The target is an AMP-binding enzyme C-terminal domain-containing protein from Mesangiospermae.

Target sequence: MQDVDVKNAATMESVPYDGQTVGEVMFRGNTVMSGYYKDLNATKESMAGGWLRTGDLAVRHPDGYIQLKDRAKDIIISGGENISSIEVESVIFSHPAVLEAAVVARPDDHWGETPCAFVKLKDGVVATEAEIISFCLERLSHYMAPKTVVFEDLPKTSTGKTQKFVLREKARAMGSLTKTANCKL

Starting binder: SPPEFLSIAEIRRILERMGLTPEEEELAARFIILIRNNRIRVSDEESVERLFRHYLEFRREIREENQ

Folding the sequences together gives this model.
């Protein structure tokens, strides 16, 4: 008996197992009544409000895993597309020069927000912003690739967790990415 | 190295640190079963705690409906 699903909240349909389509994690609330009825279709119709919405976002992978995604503050909305910062971080982290990476939203006049990657390189290794961006374009849908890469030591809590709040504030302080700003470079 | 998902043992330790009541500890054990049975992969402590709090709300609502 399925007691968890990942659904499009507007349609209540399960998301496909493609590792990319983001849905909302939901718990089934009223499954005891389904045992009373032997017809699952009638039970599903009577339980239209039987799924409890968590507000937690997730994807379903082809191999069957549900991967819990970032909270709303960790989703980057670029041109109306939802981008998981963790998915972008995962790709950047796979680059051989990268020791640590964190991805946050930077304001953008055209897209609303775009991914901004803060990257710490391994000691004695060199990589450029363009190299990291190209690496991402080869491995992600193009809208997901960062438009900004900043090389620095990542701020840490006393327990060693990256302080993404600090990085979000840095990205906001960098100002909105504009077409005119790009042309000046 | 690639980002790692939390193991069941790590998730359990996170829940144990939340200062749960005895009733909530029983629900934490059920939550671990739910995570395992549905193959839910979670990468950070805050997401574990958030999903567990939603699970507690869900279980409370079921209990109230069945009274």
């Amino acid at each position: 008996m399925q007691d968890v699903d990942v659904k499009n909240a507007a349609t209540m349909e399960s998301v496909p197992y493609d590792g990319q389509t983001v849905g909302e994690v939901m718990f089934r609330g009223n499954t005891v009544m389904s045992g009373y009825y032997k017809d699952l279709n009638a039970t599903k119709e009577s339980m239209a409000g039987g799924w409890l919405r968590t507000g937690d976002l997730a994807v379903r992978h082809p191999d069957g895993y549900i991967q819990l995604k970032d909270r709303a503050k960790d989703i980057i909305i670029s041109g109306g597309e939802n981008i998981s910062s963790i998915e972008v971080e995962s790709v950047i982290f796979s680059h051989p020069a990268v020791l640590e990476a964190a991805v946050v939203a930077r304001p953008d006049d055209h897209w609303g927000e775009t991914p901004c990657a803060f990257v710490k390189l391994k000691d004695g290794v060199v990589a450029t912003e363009a190299e990291i961006i190209s690496f991402c374009l080869e491995r992600l849908s193009h809208y997901m690739a960062p438009k900004t890469v900043v090389f620095e030591d990542l701020p840490k809590t006393s327990t060693g967790k990256t302080q993404k709040f600090v990085l979000r504030e840095k990205a906001r302080a960098m100002g909105s990415l504009t077409k005119t700003a790009n042309c000046k470079l | 190295s690639p980002p790692e998902f939390l193991s069941i043992a790590e998730i359990r330790r996170i829940l144990e640190r939340m200062g749960l009541t005895p009733e909530e500890e029983e629900l934490a054990a059920r939550f671990i079963i739910l995570i395992r049975n549905n193959r839910i992969r979670v990468s950070d402590e805050e997401s574990v705690e958030r999903l567990f709090r939603h699970y507690l709300e869900f279980r409370r609502e079921i209990r109230e409906e069945n009274q």

All structures and binding effects described here come from computational prediction, and none has been measured in a laboratory.

## Design 1

Does V42K/L51A in the starting binder favour or disfavour binding? It is predicted to disfavour it strongly. The binder's V42, in a loop, and L51, in its third helix, both rest against the target's L68, and L51 also reaches F27 and D56. The variant cannot be placed reliably, so its contacts are unknown. Adding a charge and shortening a leucine could each spoil this largely oily patch. The starting binder remains the running best.

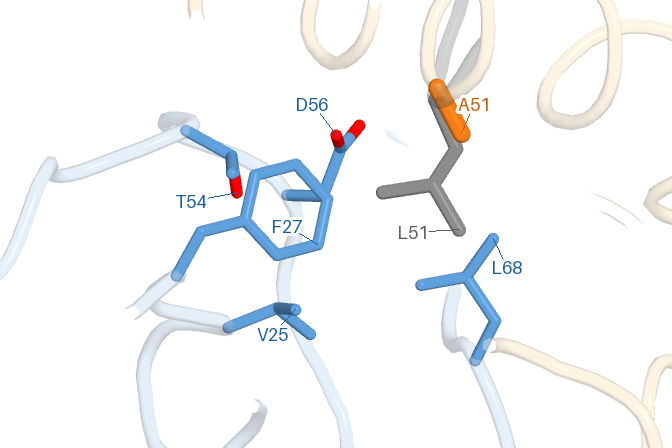
L51A is laid onto the earlier pose near the target's F27, D56 and L68, with the old side chain gray, the new one orange and target residues blue. These views use one predicted model apiece and draw its polar contacts as dashes; only those that persist from model to model count as bonds in the text.

## Design 2

Should R41N/E61K count as a gain in binding? No, it is predicted to lose binding. The binder's loop residue R41 lies against the target's Y65, while its backbone hydrogen-bonds to I66 and L68. E61, in the third helix, only grazes the target's L52. Asparagine may offer Y65 too little nonpolar surface, but with no dependable pose, the charge reversal at 61 is also a suspect.

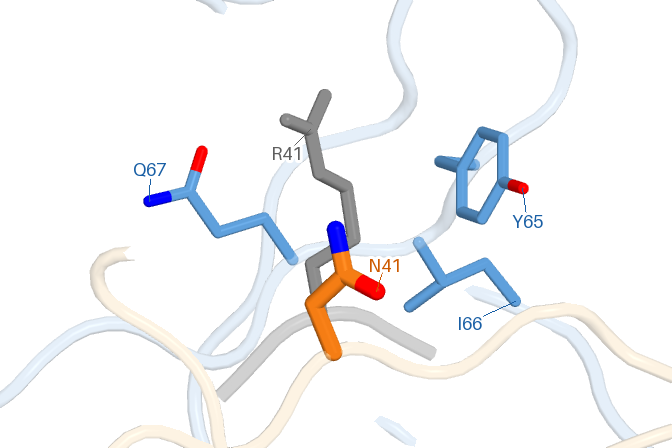
R41N is shown beside the target's Y65, I66 and Q67.

## Design 3

What is the expected effect of R39N/R41K? It is expected to diminish binding. The binder's R39, in the same loop as R41, lies along the target's Y65 and hydrogen-bonds to the backbones of D63 and I66. The new arrangement is uncertain. Lysine preserves the charge and much of the length at 41, whereas asparagine at 39 is probably too short to reach as arginine does.

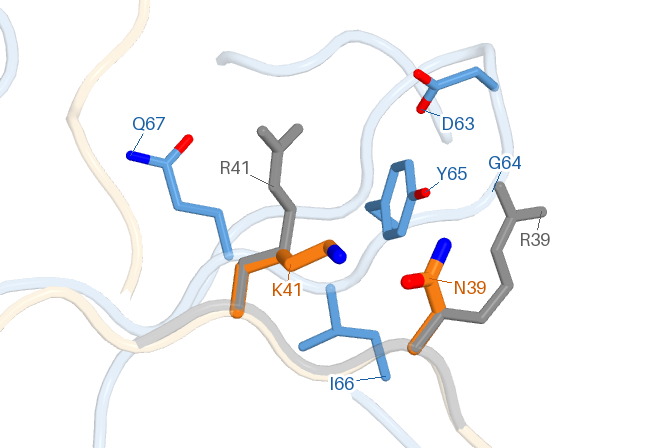
R39N/R41K is laid onto the earlier pose along the target's D63 to Q67.

## Design 4

Is F58L/E61D predicted to be the better binder? No, it is predicted to be worse, and it has no well-defined position on the target. In the running best, F58 extends from the binder's third helix to cover the target's F27, R28, G29 and L52. Leucine may be too small to replace that broad ring, although shortening the acidic side chain at 61 could also contribute.

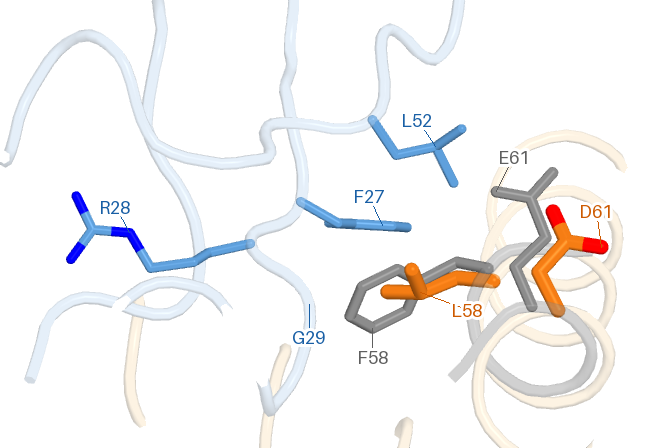
F58L/E61D appears with the target's F27, R28, G29 and L52.

## Design 5

Does binding rise after P2F/R39L? No, predicted binding falls. The binder's P2, in the N-terminal loop, has no lasting contact to give up. At 39, leucine could in principle still lie against the target's Y65, but its side chain cannot hydrogen-bond to the D63 backbone. That is a plausible cost, though the model gives no trustworthy pose to check.

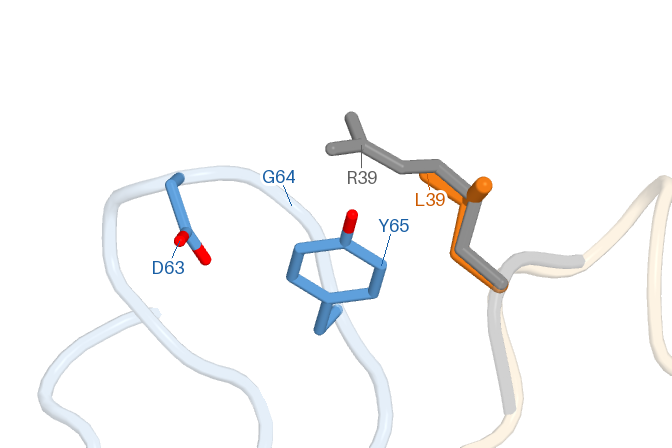
R39L is laid onto the earlier pose by the target's D63, G64 and Y65.

## Design 6

Does S1P/I40Y help or hinder binding? It is predicted to hinder it severely. The binder's terminal S1 touches the target's F93, and I40, in the loop, sits against the target's I66. The variant's placement is unresolved. A bulky tyrosine may crowd this spot and disturb the backbone hydrogen bonds on either side, but its effect cannot be separated from the proline's.

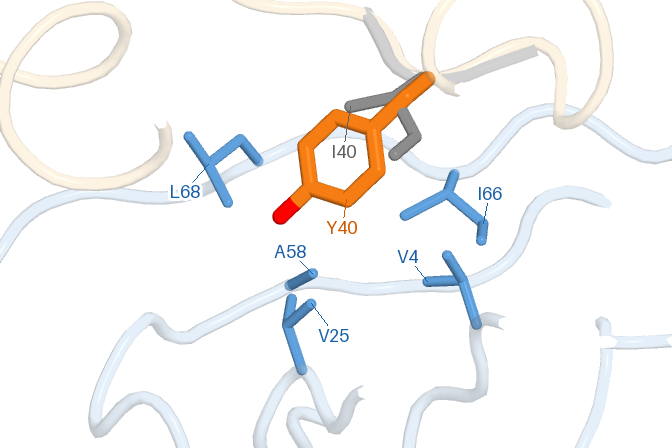
I40Y is laid onto the earlier pose among the target's V4, V25, I66 and L68.

## Design 7

Is N38S/E61G a gain-of-binding variant? No, the prediction is a loss. N38, in the binder's second helix, hydrogen-bonds to the target's D3 and leans on V4. Serine may not reach that far, and glycine at 61 tends to destabilize a helix. Both explanations are tentative because no clear binding mode emerges.

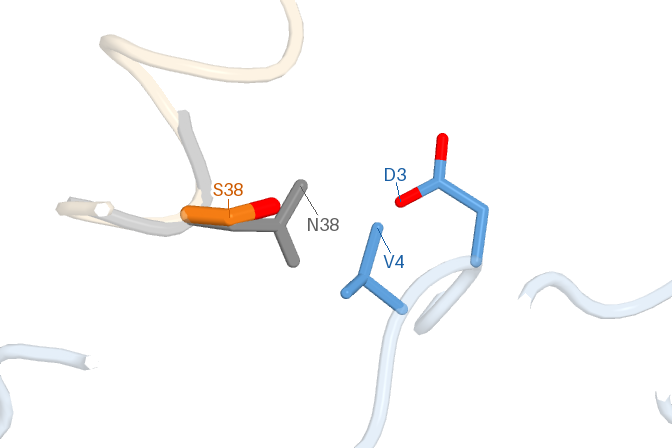
N38S is laid onto the earlier pose next to the target's D3 and V4.

## Design 8

What should we expect from S43M/Y55I? Binding is expected to diminish sharply. The binder's loop residue S43 makes no consistent contact, while Y55, in the third helix, meets the target's F27. Isoleucine is hydrophobic but lacks tyrosine's flat ring and reach, which may matter here. The model cannot dock the variant with confidence, and the methionine may share responsibility.

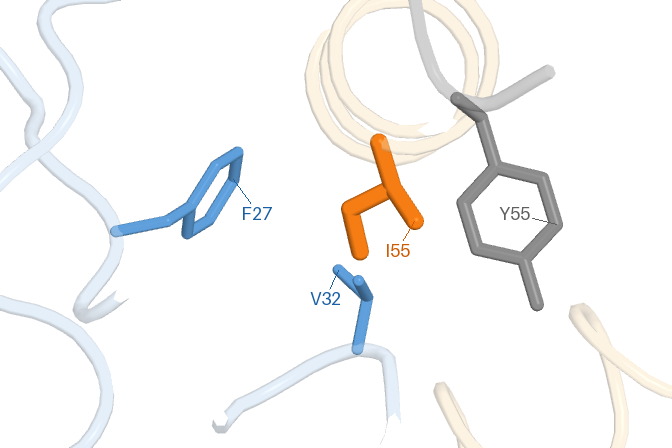
Y55I is shown with the target's F27 and V32.

## Design 9

Does R39L/V42K come out as the better binder? No, it is predicted to be much worse, again without a reliable pose. The binder gives up the arginine that reaches the target's D63 backbone and the valine that rests on L68. R39L accompanied a smaller drop in design 5, and both designs containing V42K fall steeply, suggesting that a charge beside the target's L68 is costly.

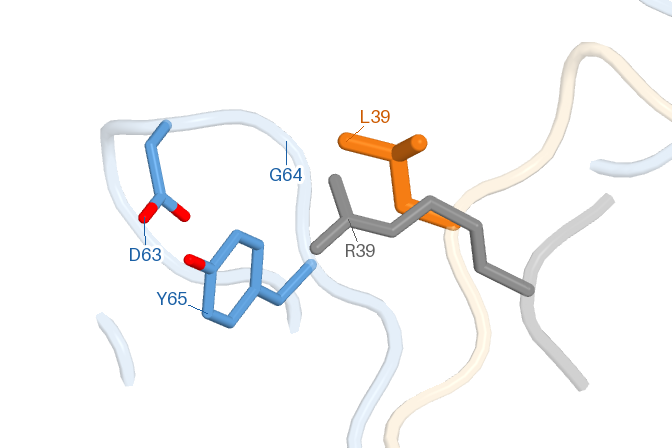
R39L appears beside the target's D63, G64 and Y65.

## Design 10

Does P3A/S47F raise binding? No, it is predicted to lower it. The binder's P3, near the N-terminus, has no regular partner on the target, and S47, in the third helix, just brushes the target's L68. A large, rigid ring may not fit the space around that serine. The variant's contacts are too uncertain to tell, and losing the proline could matter too.

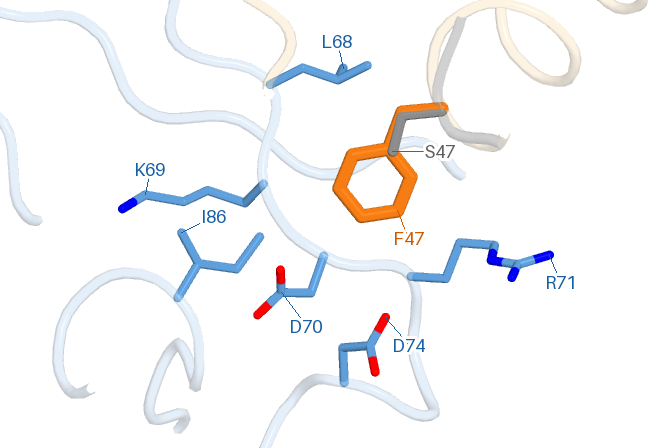
S47F is laid onto the earlier pose near the target's L68, K69 and D70.

## Design 11

Which way does S1L/R39Y move binding? The prediction is unfavourable, and the complex is poorly defined. Leucine replaces the binder serine that touches the target's F93, and tyrosine replaces the arginine spanning Y65 and the D63 backbone. Designs with asparagine, leucine or tyrosine at 39 all fare worse, always alongside another replacement. Arginine's length and hydrogen-bonding tip seem hard to imitate.

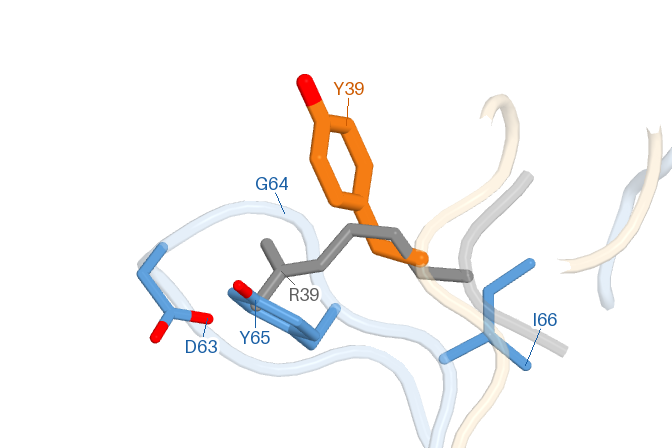
R39Y is shown along the target's D63 to I66.

## Design 12

Does R41D/L51I gain binding? No, it is predicted to lose a great deal. Aspartate puts a short, negative side chain where the binder's R41 lies on the target's Y65. Isoleucine keeps the size of the binder's L51 but branches nearer the backbone, which may fit poorly against the target's F27 and L68. With no credible pose, neither can be singled out. The running best is still the starting binder.

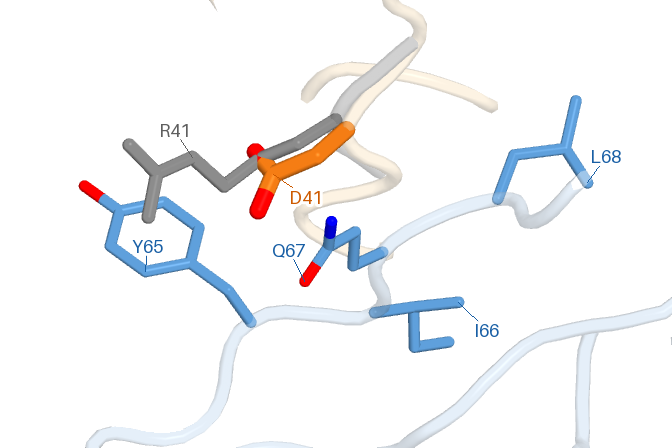
R41D is laid onto the earlier pose along the target's Y65 to L68.

## Design 13

What effect is R41K/E65A expected to have? It is expected to enhance binding. The binder's K41 keeps the contact with the target's Y65 and the backbone hydrogen bonds to I66 and L68. Position 65, in the binder's third helix, stays clear of the target before and after, so these contacts do not explain the gain. Lysine's acceptability here does point to R39N as the likelier problem in design 3. Both replacements carry forward as the new running best.

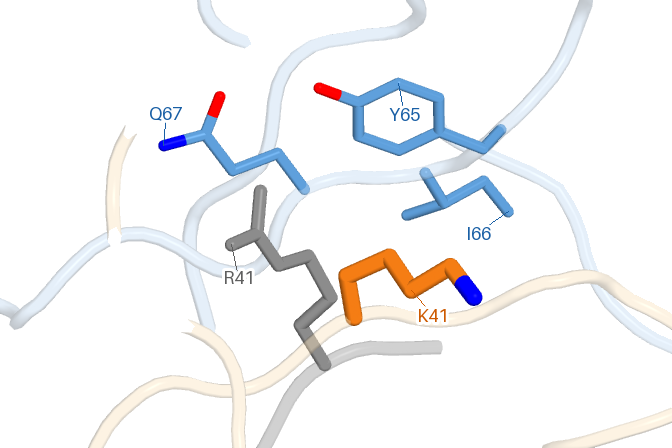
R41K appears with the target's Y65, I66 and Q67.

## Design 14

Is K41V/E61I predicted to beat the running best? Yes, it is predicted to bind better. The binder's V41 retains the backbone hydrogen bonds and now touches the target's Q67 as well as Y65. Valine favours an extended backbone, which may suit a loop pairing with a target strand. At 61, isoleucine settles against the target's M47 and L52, nonpolar neighbours that glutamate scarcely used.

The binder shifts, and its F5 loses a contact with the target's Y65. Either replacement could drive the gain, and both join the running best.

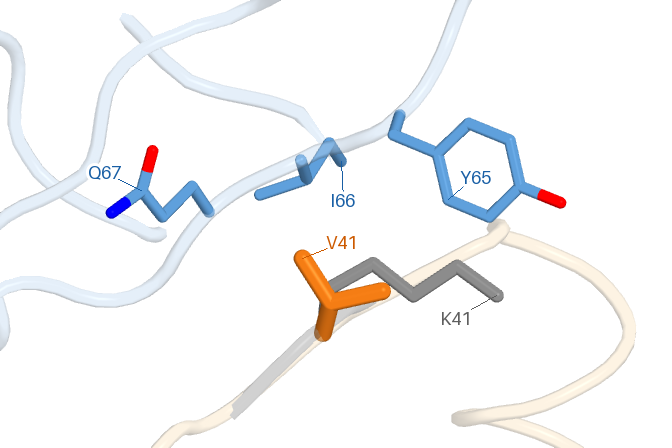
K41V is shown by the target's Y65, I66 and Q67, with the old binder laid onto the new pose.

## Design 15

Does binding go up with F5H/L51R? No, it is predicted to fall steeply, leaving no convincing pose. The binder's F5, in the N-terminal loop, rests on the target's Q67, and histidine makes that ring more polar. Arginine at 51 might seem a match for the target's D56, but it would also bring bulk and charge to F27 and L68. Every design replacing L51 drops sharply, suggesting a need for leucine's shape. Design 14 remains the running best.

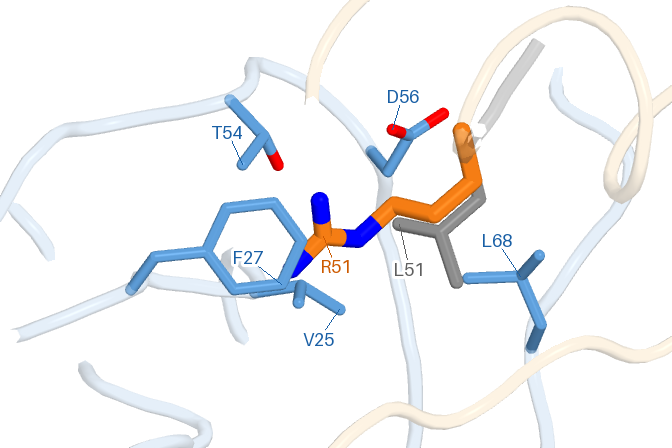
L51R is laid onto the earlier pose near the target's F27, D56 and L68.

## Design 16

Does I8L/S47L favour or disfavour binding? It is predicted to favour it. Position 8, in the binder's first helix, has no persistent target contact with either side chain. The binder's S47 only skims the target's L68, K69 and D70, whereas L47 nestles against them. Leucine may fill this space more adaptably than the phenylalanine of design 10.

The pose also adjusts, bringing the binder's I40 against the target's L68 and the binder's D44 into a salt bridge with the target's K73. The contacts point toward S47L, though it is not tested alone. Both replacements enter the running best.

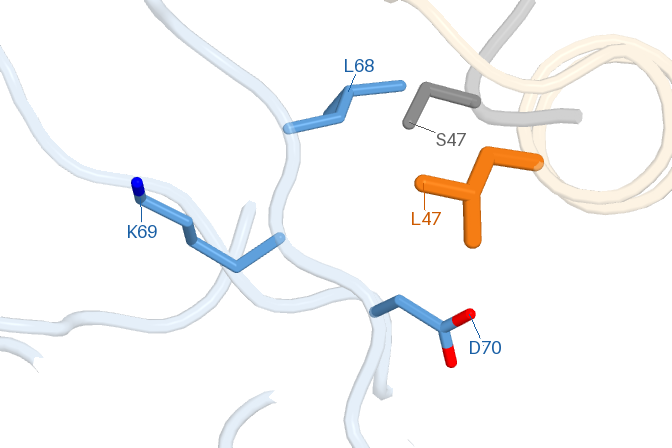
S47L appears against the target's L68, K69 and D70.

## Design 17

Should V42F/E46K be considered a gain? No, predicted binding is about unchanged. The binder's F42 rests on the target's L68 as valine does, consistent with a preference for nonpolar side chains there. In the third helix, K46 reaches the target's I86 and E87, where glutamate had no stable contact.

However, the binder moves. Its I40 and L51 lose touch with the target's L68, and its D44 loses the salt bridge to K73. Gains and losses may cancel, and design 16 stays the running best.

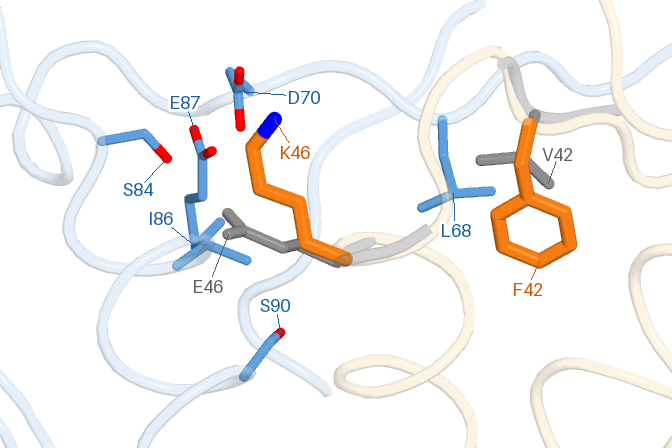
V42F/E46K is shown near the target's L68, I86 and E87, with the old binder laid onto the new pose.

## Design 18

What is L34F/V41K expected to do to binding? It is expected to weaken it. In the binder's second helix, F34 touches the target's V4 and F27, just as leucine does. K41 keeps the backbone hydrogen bonds and the target's Y65 but gives up Q67.

As the pose shifts, the binder's F5 regains the target's Y65, while the binder's L51 and Y55 part from the target's D56 and F27, respectively. The larger ring at 34 may displace these neighbours, though the return to lysine could also contribute. Neither replacement is kept.

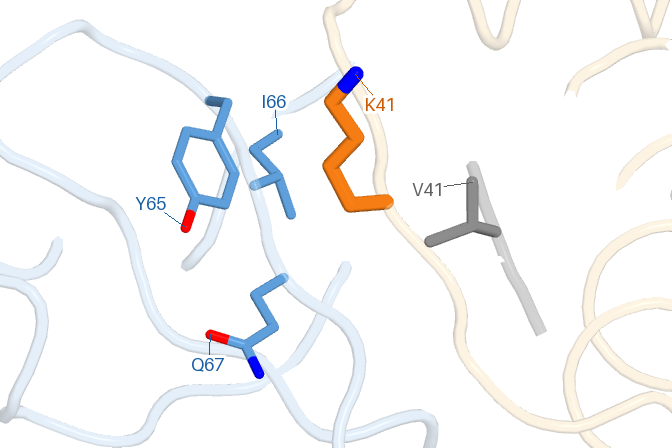
V41K is shown beside the target's Y65, I66 and Q67.

## What this target wants

The best overall is design 16, which carries I8L/R41V/S47L/E61I/E65A. It is predicted to bind far better than the starting binder, with a confidently modelled interface.

Final binder: SPPEFLSLAEIRRILERMGLTPEEEELAARFIILIRNNRIVVSDEELVERLFRHYLEFRRIIREANQ

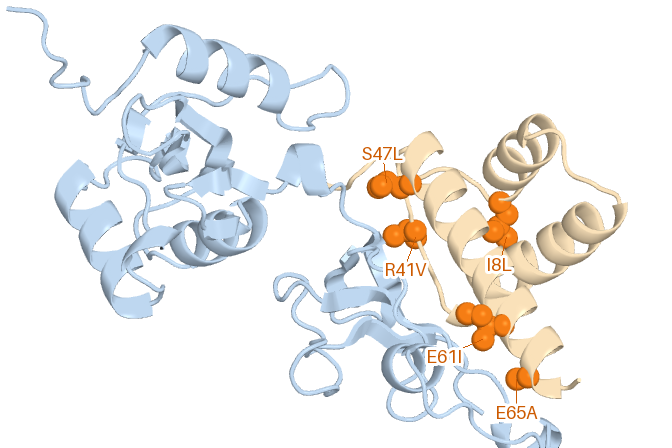
The final complex shows the target in pale blue and the binder in pale orange, with side chains that differ from the start as orange spheres.

The predictions favour a binder loop that pairs its backbone, at 39 and 41, with the target's strand at I66 and L68. They prefer arginine at 39 to reach the target's D63 backbone, a compact hydrophobe at 40, valine at 41 and a nonpolar residue at 42.

The binder's helices supply the rest. L34, L51, Y55 and F58 gather around the target's F27, and the modelled results favour keeping the leucines and aromatic rings as they are. The binder's N38 and H54 provide hydrogen bonds, to the target's D3 and to T54 and D56, respectively. Medium-sized hydrophobes seem to suit the lightly used positions, with leucine at 47 against the target's L68 to D70 and isoleucine at 61 against M47.

Since every replacement is tested with a partner, individual preferences remain inferences. With that limit, the predictions argue against lysine at binder position 42, short polar side chains at 41, replacing R39 or L51, and bulky rings at 34, 40 or 47.